The target is a polymerase nucleotidyl transferase domain-containing protein from Aspergillus.

Target sequence: MAGLSDNVLRAALRAAAMALILSLQAMPELRGVHVAIIGGLAVQHYVGNRRRTSDVDVLLFSPDYSIDTRRIRKELVSRFSHLFMECADPLFFKYRHGDSTHLVQVDLIPQYLVCFGAAVRQTRLN

Starting minibinder: MMTRKEREEKLEEVLDKFFEIVEEADNEVLIVSLDPFQFRVIIINGGKIVSNLSPEEVIKLVKKHLGK

The two are predicted to dock like this:
């Protein structure tokens, strides 16, 4: 993402978030799931004209069942290969801008990493 | 009850606003429900209650605002 202006980066992040949400909405097995898009977490980058975060960080959660983000990533790439790809481990959204394609990293944070259920109780005891 | 088209238009509007706010506040959370019968979109903090949020903190906010 080096060399992108702030306006183009913002448009890329917005397009990635829109495409992700619409793609997930097209998966009937995700009915009842909520998506939380988390804004920038790097405090040092919010001062002045410093480079801002270039990733879309997304938490998927459901009150009713566990969510398998690895499977969802595979389904996104399989069902929407014109929008998403995996490269070297991360999931990316393919953002087209002019004659170029830019990759926007999308991180799907699974619900269990925030210590719900048995994992939550174990984390609190430590 | 919103139609599919109305939900998509609302989502686009909210995302435009969210990323505009994030440029100013940097620590906003946008929550979207994928439930087609109870479509909900919540922008948390709105530029007034801004903090760096861990995934655990995001889950707590979501439960507070959507978990009833």
């Amino acid at each position: 993402m080096a060399g992108l202006s702030d306006n183009v980066l913002r448009a890329a992040l917005r397009a990635a978030a829109m495409a992700l949400i619409l793609s997930l909405q097209a998966m009937p097995e995700l009915r009842g799931v909520h998506v939380a898009i988390i804004g920038g977490l790097a405090v040092q980058h919010y001062v002045g004209n410093r480079r801002r975060t270039s990733d879309v960080d997304v938490l998927l959660f459901s009150p009713d069942y566990s969510i398998d983000t690895r499977r969802i990533r595979k389904e996104l790439v399989s069902r929407f290969s014109h929008l998403f790809m995996e490269c070297a481990d991360p999931l990316f959204f393919k953002y087209r801008h002019g004659d170029s394609t830019h990759l926007v990293q999308v991180d799907l944070i699974p619900q269990y990493l925030v210590c719900f259920g048995a994992a939550v109780r174990q984390t609190r005891l430590n | 009850m919103m139609t599919r088209k109305e939900r998509e238009e609302k989502l686009e509007e909210v995302l435009d606003k969210f990323f505009e706010i994030v440029e100013e506040a940097d620590n906003e959370v946008l929550i979207v429900s994928l439930d087609p019968f109870q479509f909900r979109v919540i922008i948390i903090n709105g530029g007034k209650i801004v903090s760096n949020l861990s995934p655990e903190e995001v889950i707590k906010l979501v439960k507070k605002h959507l978990g009833k």

All structures here are models, and every gain, loss or tie in binding comes from computation rather than measurement.

What does L11M+L53K do to the starting binder, the first reference? It is expected to reduce affinity. In the first helix, L11 rests against target M18 and I21, while loop residue L53 makes no lasting contact. Flexible methionine may fit less snugly, but the candidate has no reliable pose to confirm this.

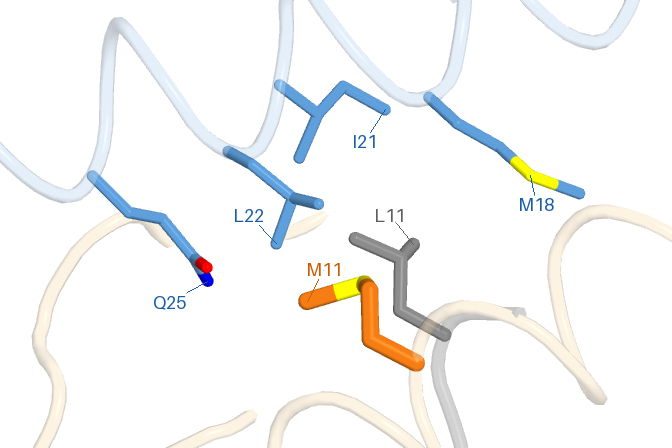
L11M beside target M18, I21 and L22, with old side chains gray, new ones orange and target residues blue. Dashes in these pictures mark polar contacts in a single prediction; the description keeps to bonds found in a majority of the models.

How does L11M+N52L fare? This candidate is expected to be a weaker binder. Besides altering L11, it makes a loop residue that grazes target Y46 hydrophobic. Its placement is uncertain, and the shared L11M is only a suspect, since it never appears alone.

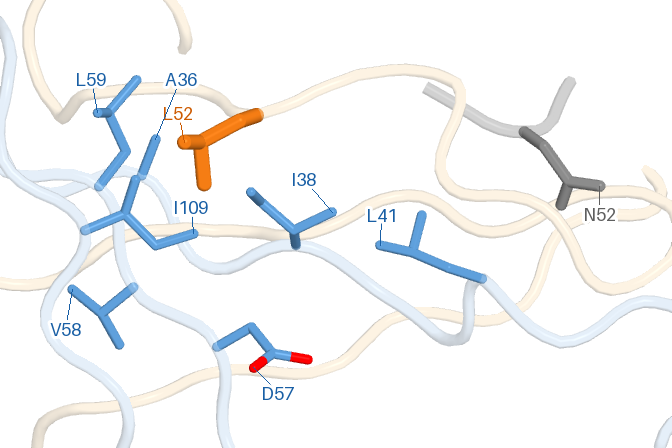
N52L, overlaid on the reference pose, near target I38, L41 and L59.

What comes of L15I+D26Y? The predicted effect is negative. Binder L15 lies against target A17 and M18, and the D26 backbone hydrogen-bonds to target G40. Isoleucine suits helices less well and tyrosine may crowd the loop, though the new contacts are unresolved.

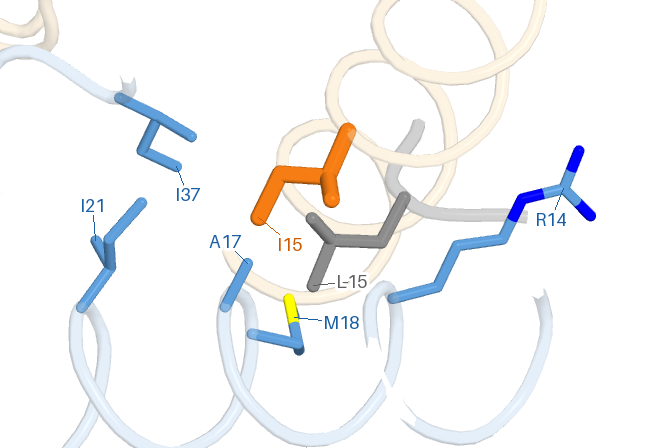
L15I among target R14, A17, M18 and I21.

And F18I+D26P? The pair is expected to reduce affinity, with no dependable pose. Isoleucine offers target I37 less surface than binder F18 does. Proline restricts the backbone and lacks an amide hydrogen, which could disturb the bond to target G40.

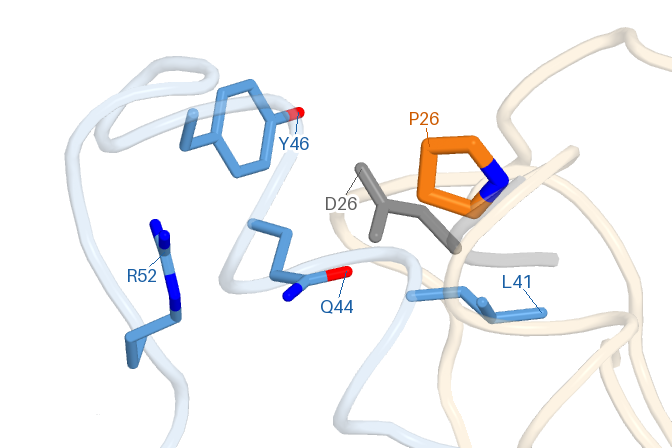
D26P near target L41, Q44 and Y46.

What happens with F19W+E23W? A weaker binder is expected. In the reference, F19 covers target R10, L13, R14 and A17, and E23 forms a salt bridge with target R10. Tryptophan cannot supply that charge and two large rings may crowd the site, but the model cannot place them confidently.

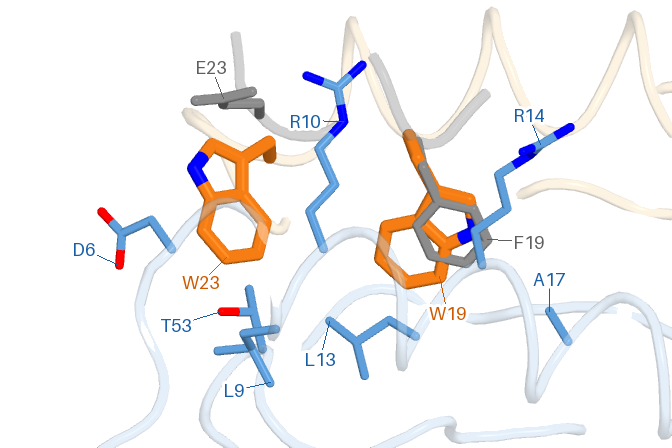
F19W+E23W facing target R10, L13, R14 and A17.

Where does L11F+F19E+S33F+L53P lead? Its predicted effect is negative. It enlarges L11, puts a charge in the partly hydrophobic F19 site, adds a ring where S33 brushes target Q25, V33 and H34, and stiffens a loop. With no clear pose, the causes cannot be separated.

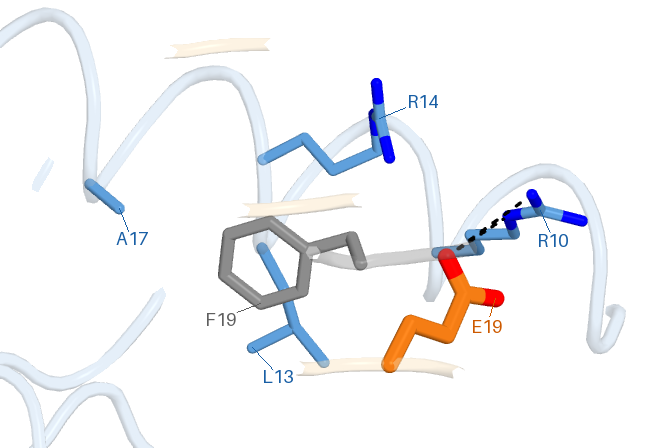
F19E opposite target R10, L13, R14 and A17.

How does F18L+L66E compare? It is expected to reduce affinity. The binder gives up the ring touching target I37 and gains a charge where L66, in the second helix, meets target H34. Lost hydrophobic contact is a plausible cause, though the new arrangement is uncertain.

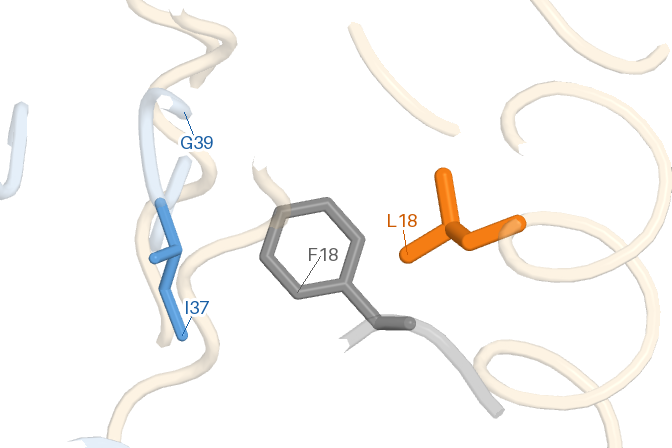
F18L, overlaid on the reference pose, near target I37 and G39.

What about F19L+K64E+H65F+L66F? This candidate is expected to be a much stronger binder and becomes the reference. The pose shifts, engaging two previously idle positions in the second helix. E64 meets target F61 and P63 and makes a backbone hydrogen bond with target Q111, while F65 lies across target A36, I38, L59, F61 and V114. Binder F66 faces target Y46 instead of H34, and L19 retains only target R14.

Elsewhere, binder N27, V29 and I31 pick up target H45, Y46 and H34, respectively, while binder P55 and V62 lose contacts. An aromatic ring on a broad hydrophobic patch makes F65 an appealing explanation, but no mutation is isolated.

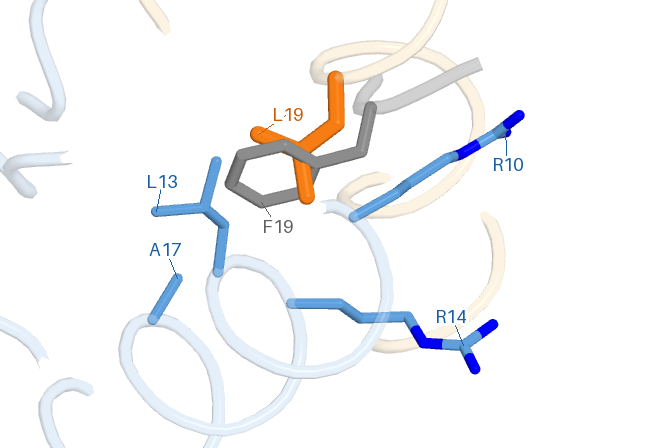
F19L next to target R10, L13, R14 and A17.

What does E8L+R40F do to this reference? The predicted effect is strongly negative. Binder E8 leans on target M18 and L22, and binder R40 only skims target H34. Leucine would seem to suit those nonpolar neighbors, so the old contacts do not explain the result, and no reliable new ones emerge.

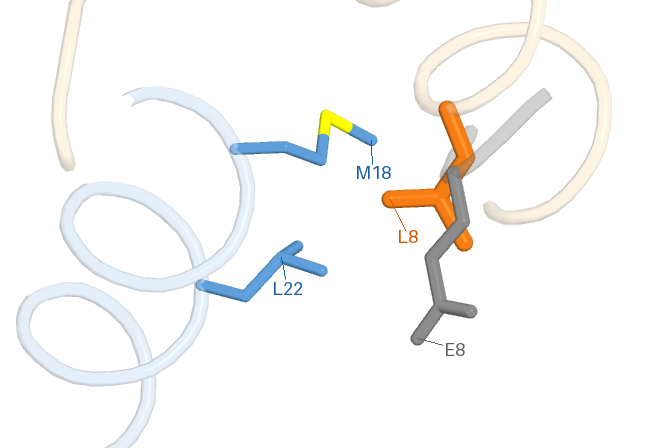
E8L beside target M18 and L22.

How does F18M+L19R+V22L+P36F turn out? It is expected to reduce affinity sharply. These binder positions touch target I37, R14, G39 and R31, respectively. The new arginine could be repelled by target R14, but that is conjecture given four mutations and an unsettled pose.

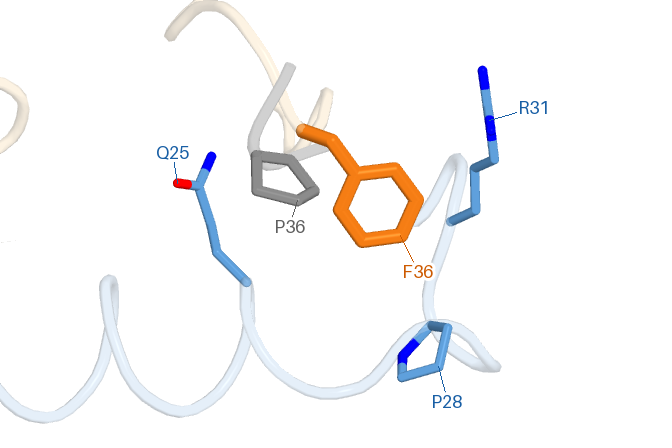
P36F near target Q25, P28 and R31.

What follows from E28P+K68Q? It is expected to enhance affinity greatly, and both mutations are carried forward. P28 keeps the backbone hydrogen bond to target G39 and may hold the loop in a shape ready to bind. At the binder's tip, Q68 reaches target F116, where lysine had no stable partner. Binder D35 replaces P36 against target R31, and minor contacts with target L41 and H34 disappear. Either mutation, or both, could be responsible.

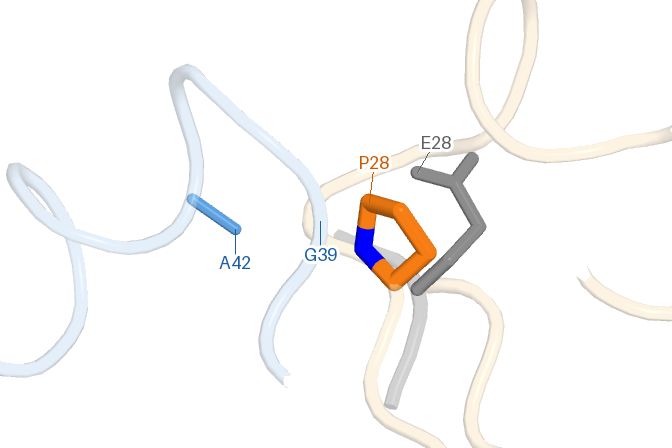
E28P alongside target G39 and A42.

What is the effect of L19Q+N27F+G47E+I49S? A far weaker binder is expected, with no trustworthy pose. Polar residues replace L19, now against target R10, L13 and R14, and I49, against target Q122. Binder N27, which nestles by target H45 and Y46, grows bulkier, and G47 gains a charge near target V120 and R121. Any of these could matter.

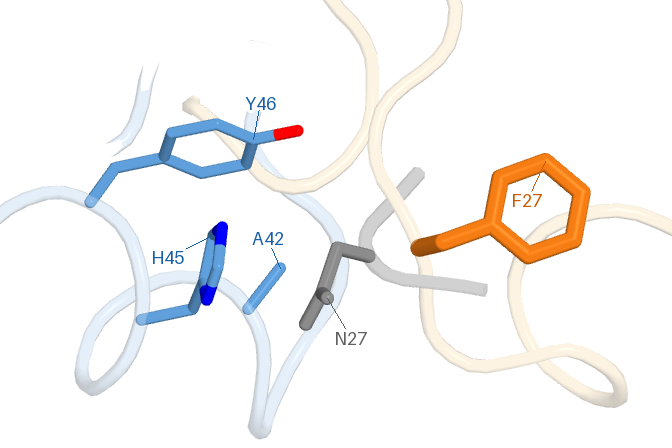
N27F, overlaid on the reference pose, near target A42, H45 and Y46.

How does E20D+I31V+V32I+E64R do? The predicted effect is negative. In the binder's first strand, V31 and I32 keep their partners. The shorter D20 preserves the salt bridge to target R10 but no longer lies against it, and R64 holds target P63 while losing F61 and the Q111 hydrogen bond. Those losses may outweigh a new salt bridge from binder D16 to target R10 and the return of binder P36 to target R31.

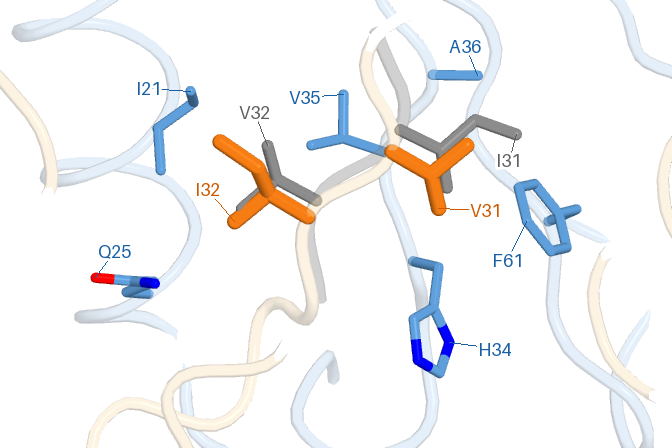
I31V+V32I with target I21, H34, V35, A36 and F61.

What does L19F+F37I change? Affinity is expected to stay about the same, so the reference stands. F19 trades target R10 for A17 while keeping L13 and R14, and binder position 37 has no lasting contact either way. Position 19 seems to accept both residues, suggesting that F19L did not drive the earlier gain.

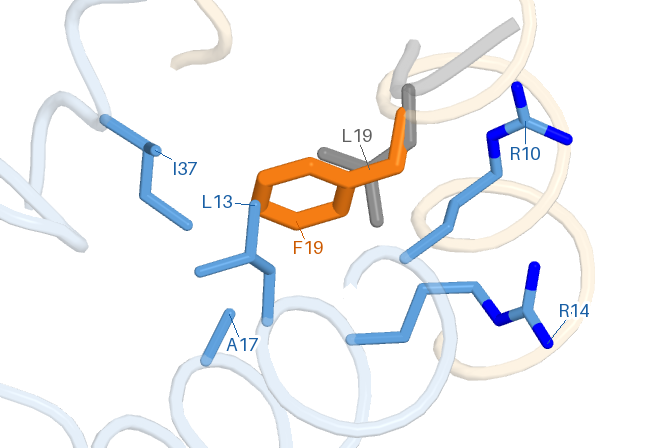
L19F amid target R10, L13, R14 and A17.

What results from F18P+N27P? This candidate is expected to be a much weaker binder. P18 still touches target I37, but proline tends to distort a helix. P27 loses target H45 and Y46, including the backbone hydrogen bond with Y46. The pose shifts, and new contacts with target L22, Q25 and S62 apparently fail to compensate.

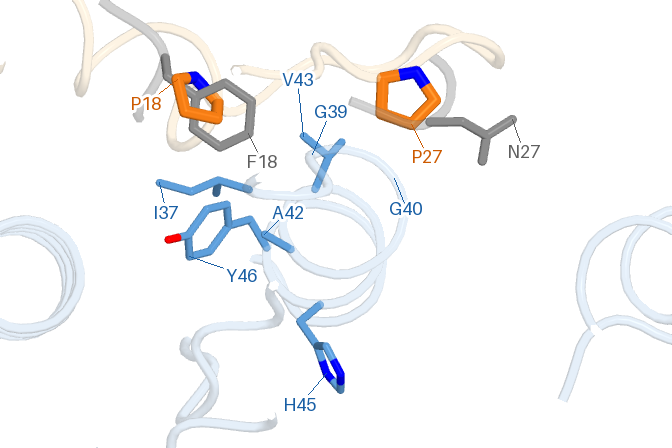
F18P+N27P near target I37, G39, H45 and Y46.

And N27G+D35N? The pair is expected to reduce affinity substantially. Glycine removes the side chain beside target H45 and Y46, and asparagine removes the negative charge next to target R31. The pose is unresolved. Every candidate replacing N27 falls far behind, hinting that it matters, though each carries other mutations.

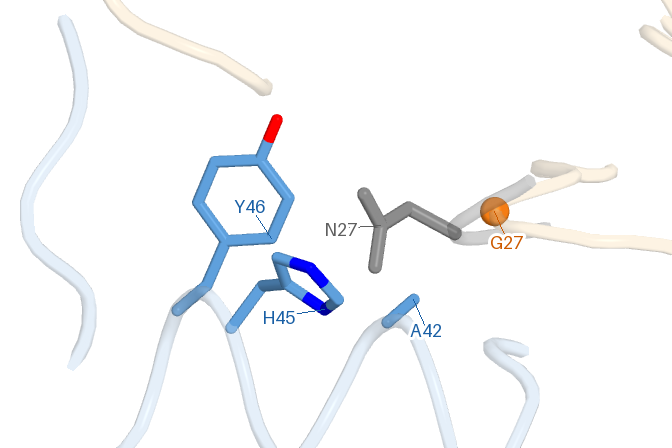
N27G beside target A42, H45 and Y46.

Where does L30R+D35E+F37K+F65M land? Its predicted effect is heavily negative. Binder L30 pairs its backbone with target I37 and also presses against it, an awkward spot for a charge. Methionine removes the F65 ring from its hydrophobic patch, while the other two mutations alter the loop near target R31. Without a firm pose, no single cause can be assigned.

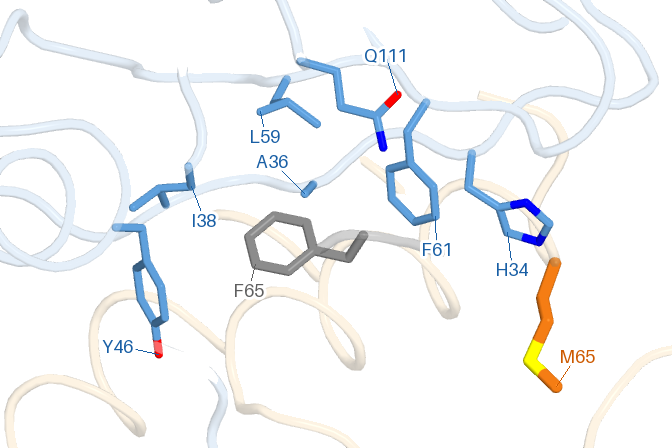
F65M, overlaid on the reference pose, among target A36, I38, L59 and F61.

What does L11Q+E12A bring? A considerably weaker binder is expected. In a shifted pose, Q11 leaves target M18, I21 and L22 for Q25, and A12 trades target R14 and M18 for L22. Binder L15 also moves off target A17 toward I21 and L22. Losing a hydrophobic anchor and an acid near target R14 may let the helix slide.

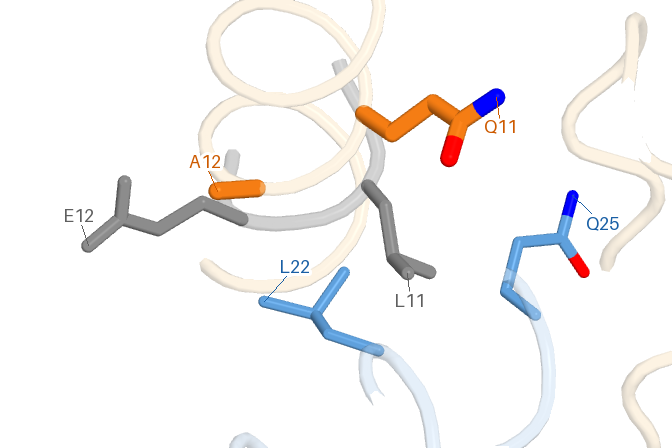
L11Q+E12A near target L22 and Q25, with the reference overlaid on the new pose.

Which design comes out best overall? It is the one carrying F19L+E28P+K64E+H65F+L66F+K68Q, which has a confidently modeled interface and is expected to be a much stronger binder than the start.

Final sequence: MMTRKEREEKLEEVLDKFLEIVEEADNPVLIVSLDPFQFRVIIINGGKIVSNLSPEEVIKLVKEFFGQ

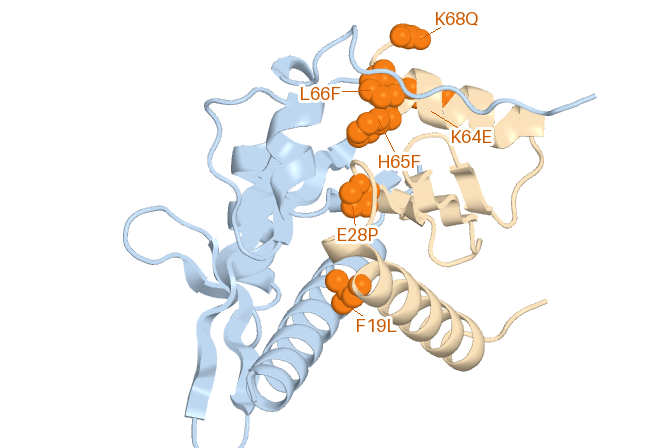
The final complex, with the target pale blue, the binder pale orange and side chains that differ from the start as orange spheres.

What does this target want from a binder? The predictions favor a first helix with leucines at 11 and 15 against target A17, M18, I21 and L22, phenylalanine at 18 against target I37, and leucine or phenylalanine at 19. Acidic binder residues D16 and E20 complement target R14 and R10.

They also favor a hydrophobic stretch whose L30, V32 and L34 pair backbones with target I37, V35 and V33, preceded by N27 at target H45 and Y46 and P28 at target G39. At the binder's far end, the preferred set is E64 by target F61 and Q111, F65 on the patch around target I38, L59 and F61, F66 against target Y46 and V114, and Q68 on target F116.

The predictions disfavor polar or charged residues at the hydrophobic anchors, proline within the first helix, replacing N27, and stripping acids from beside the target's arginines. Because mutations always come in groups, each single-position preference remains an inference.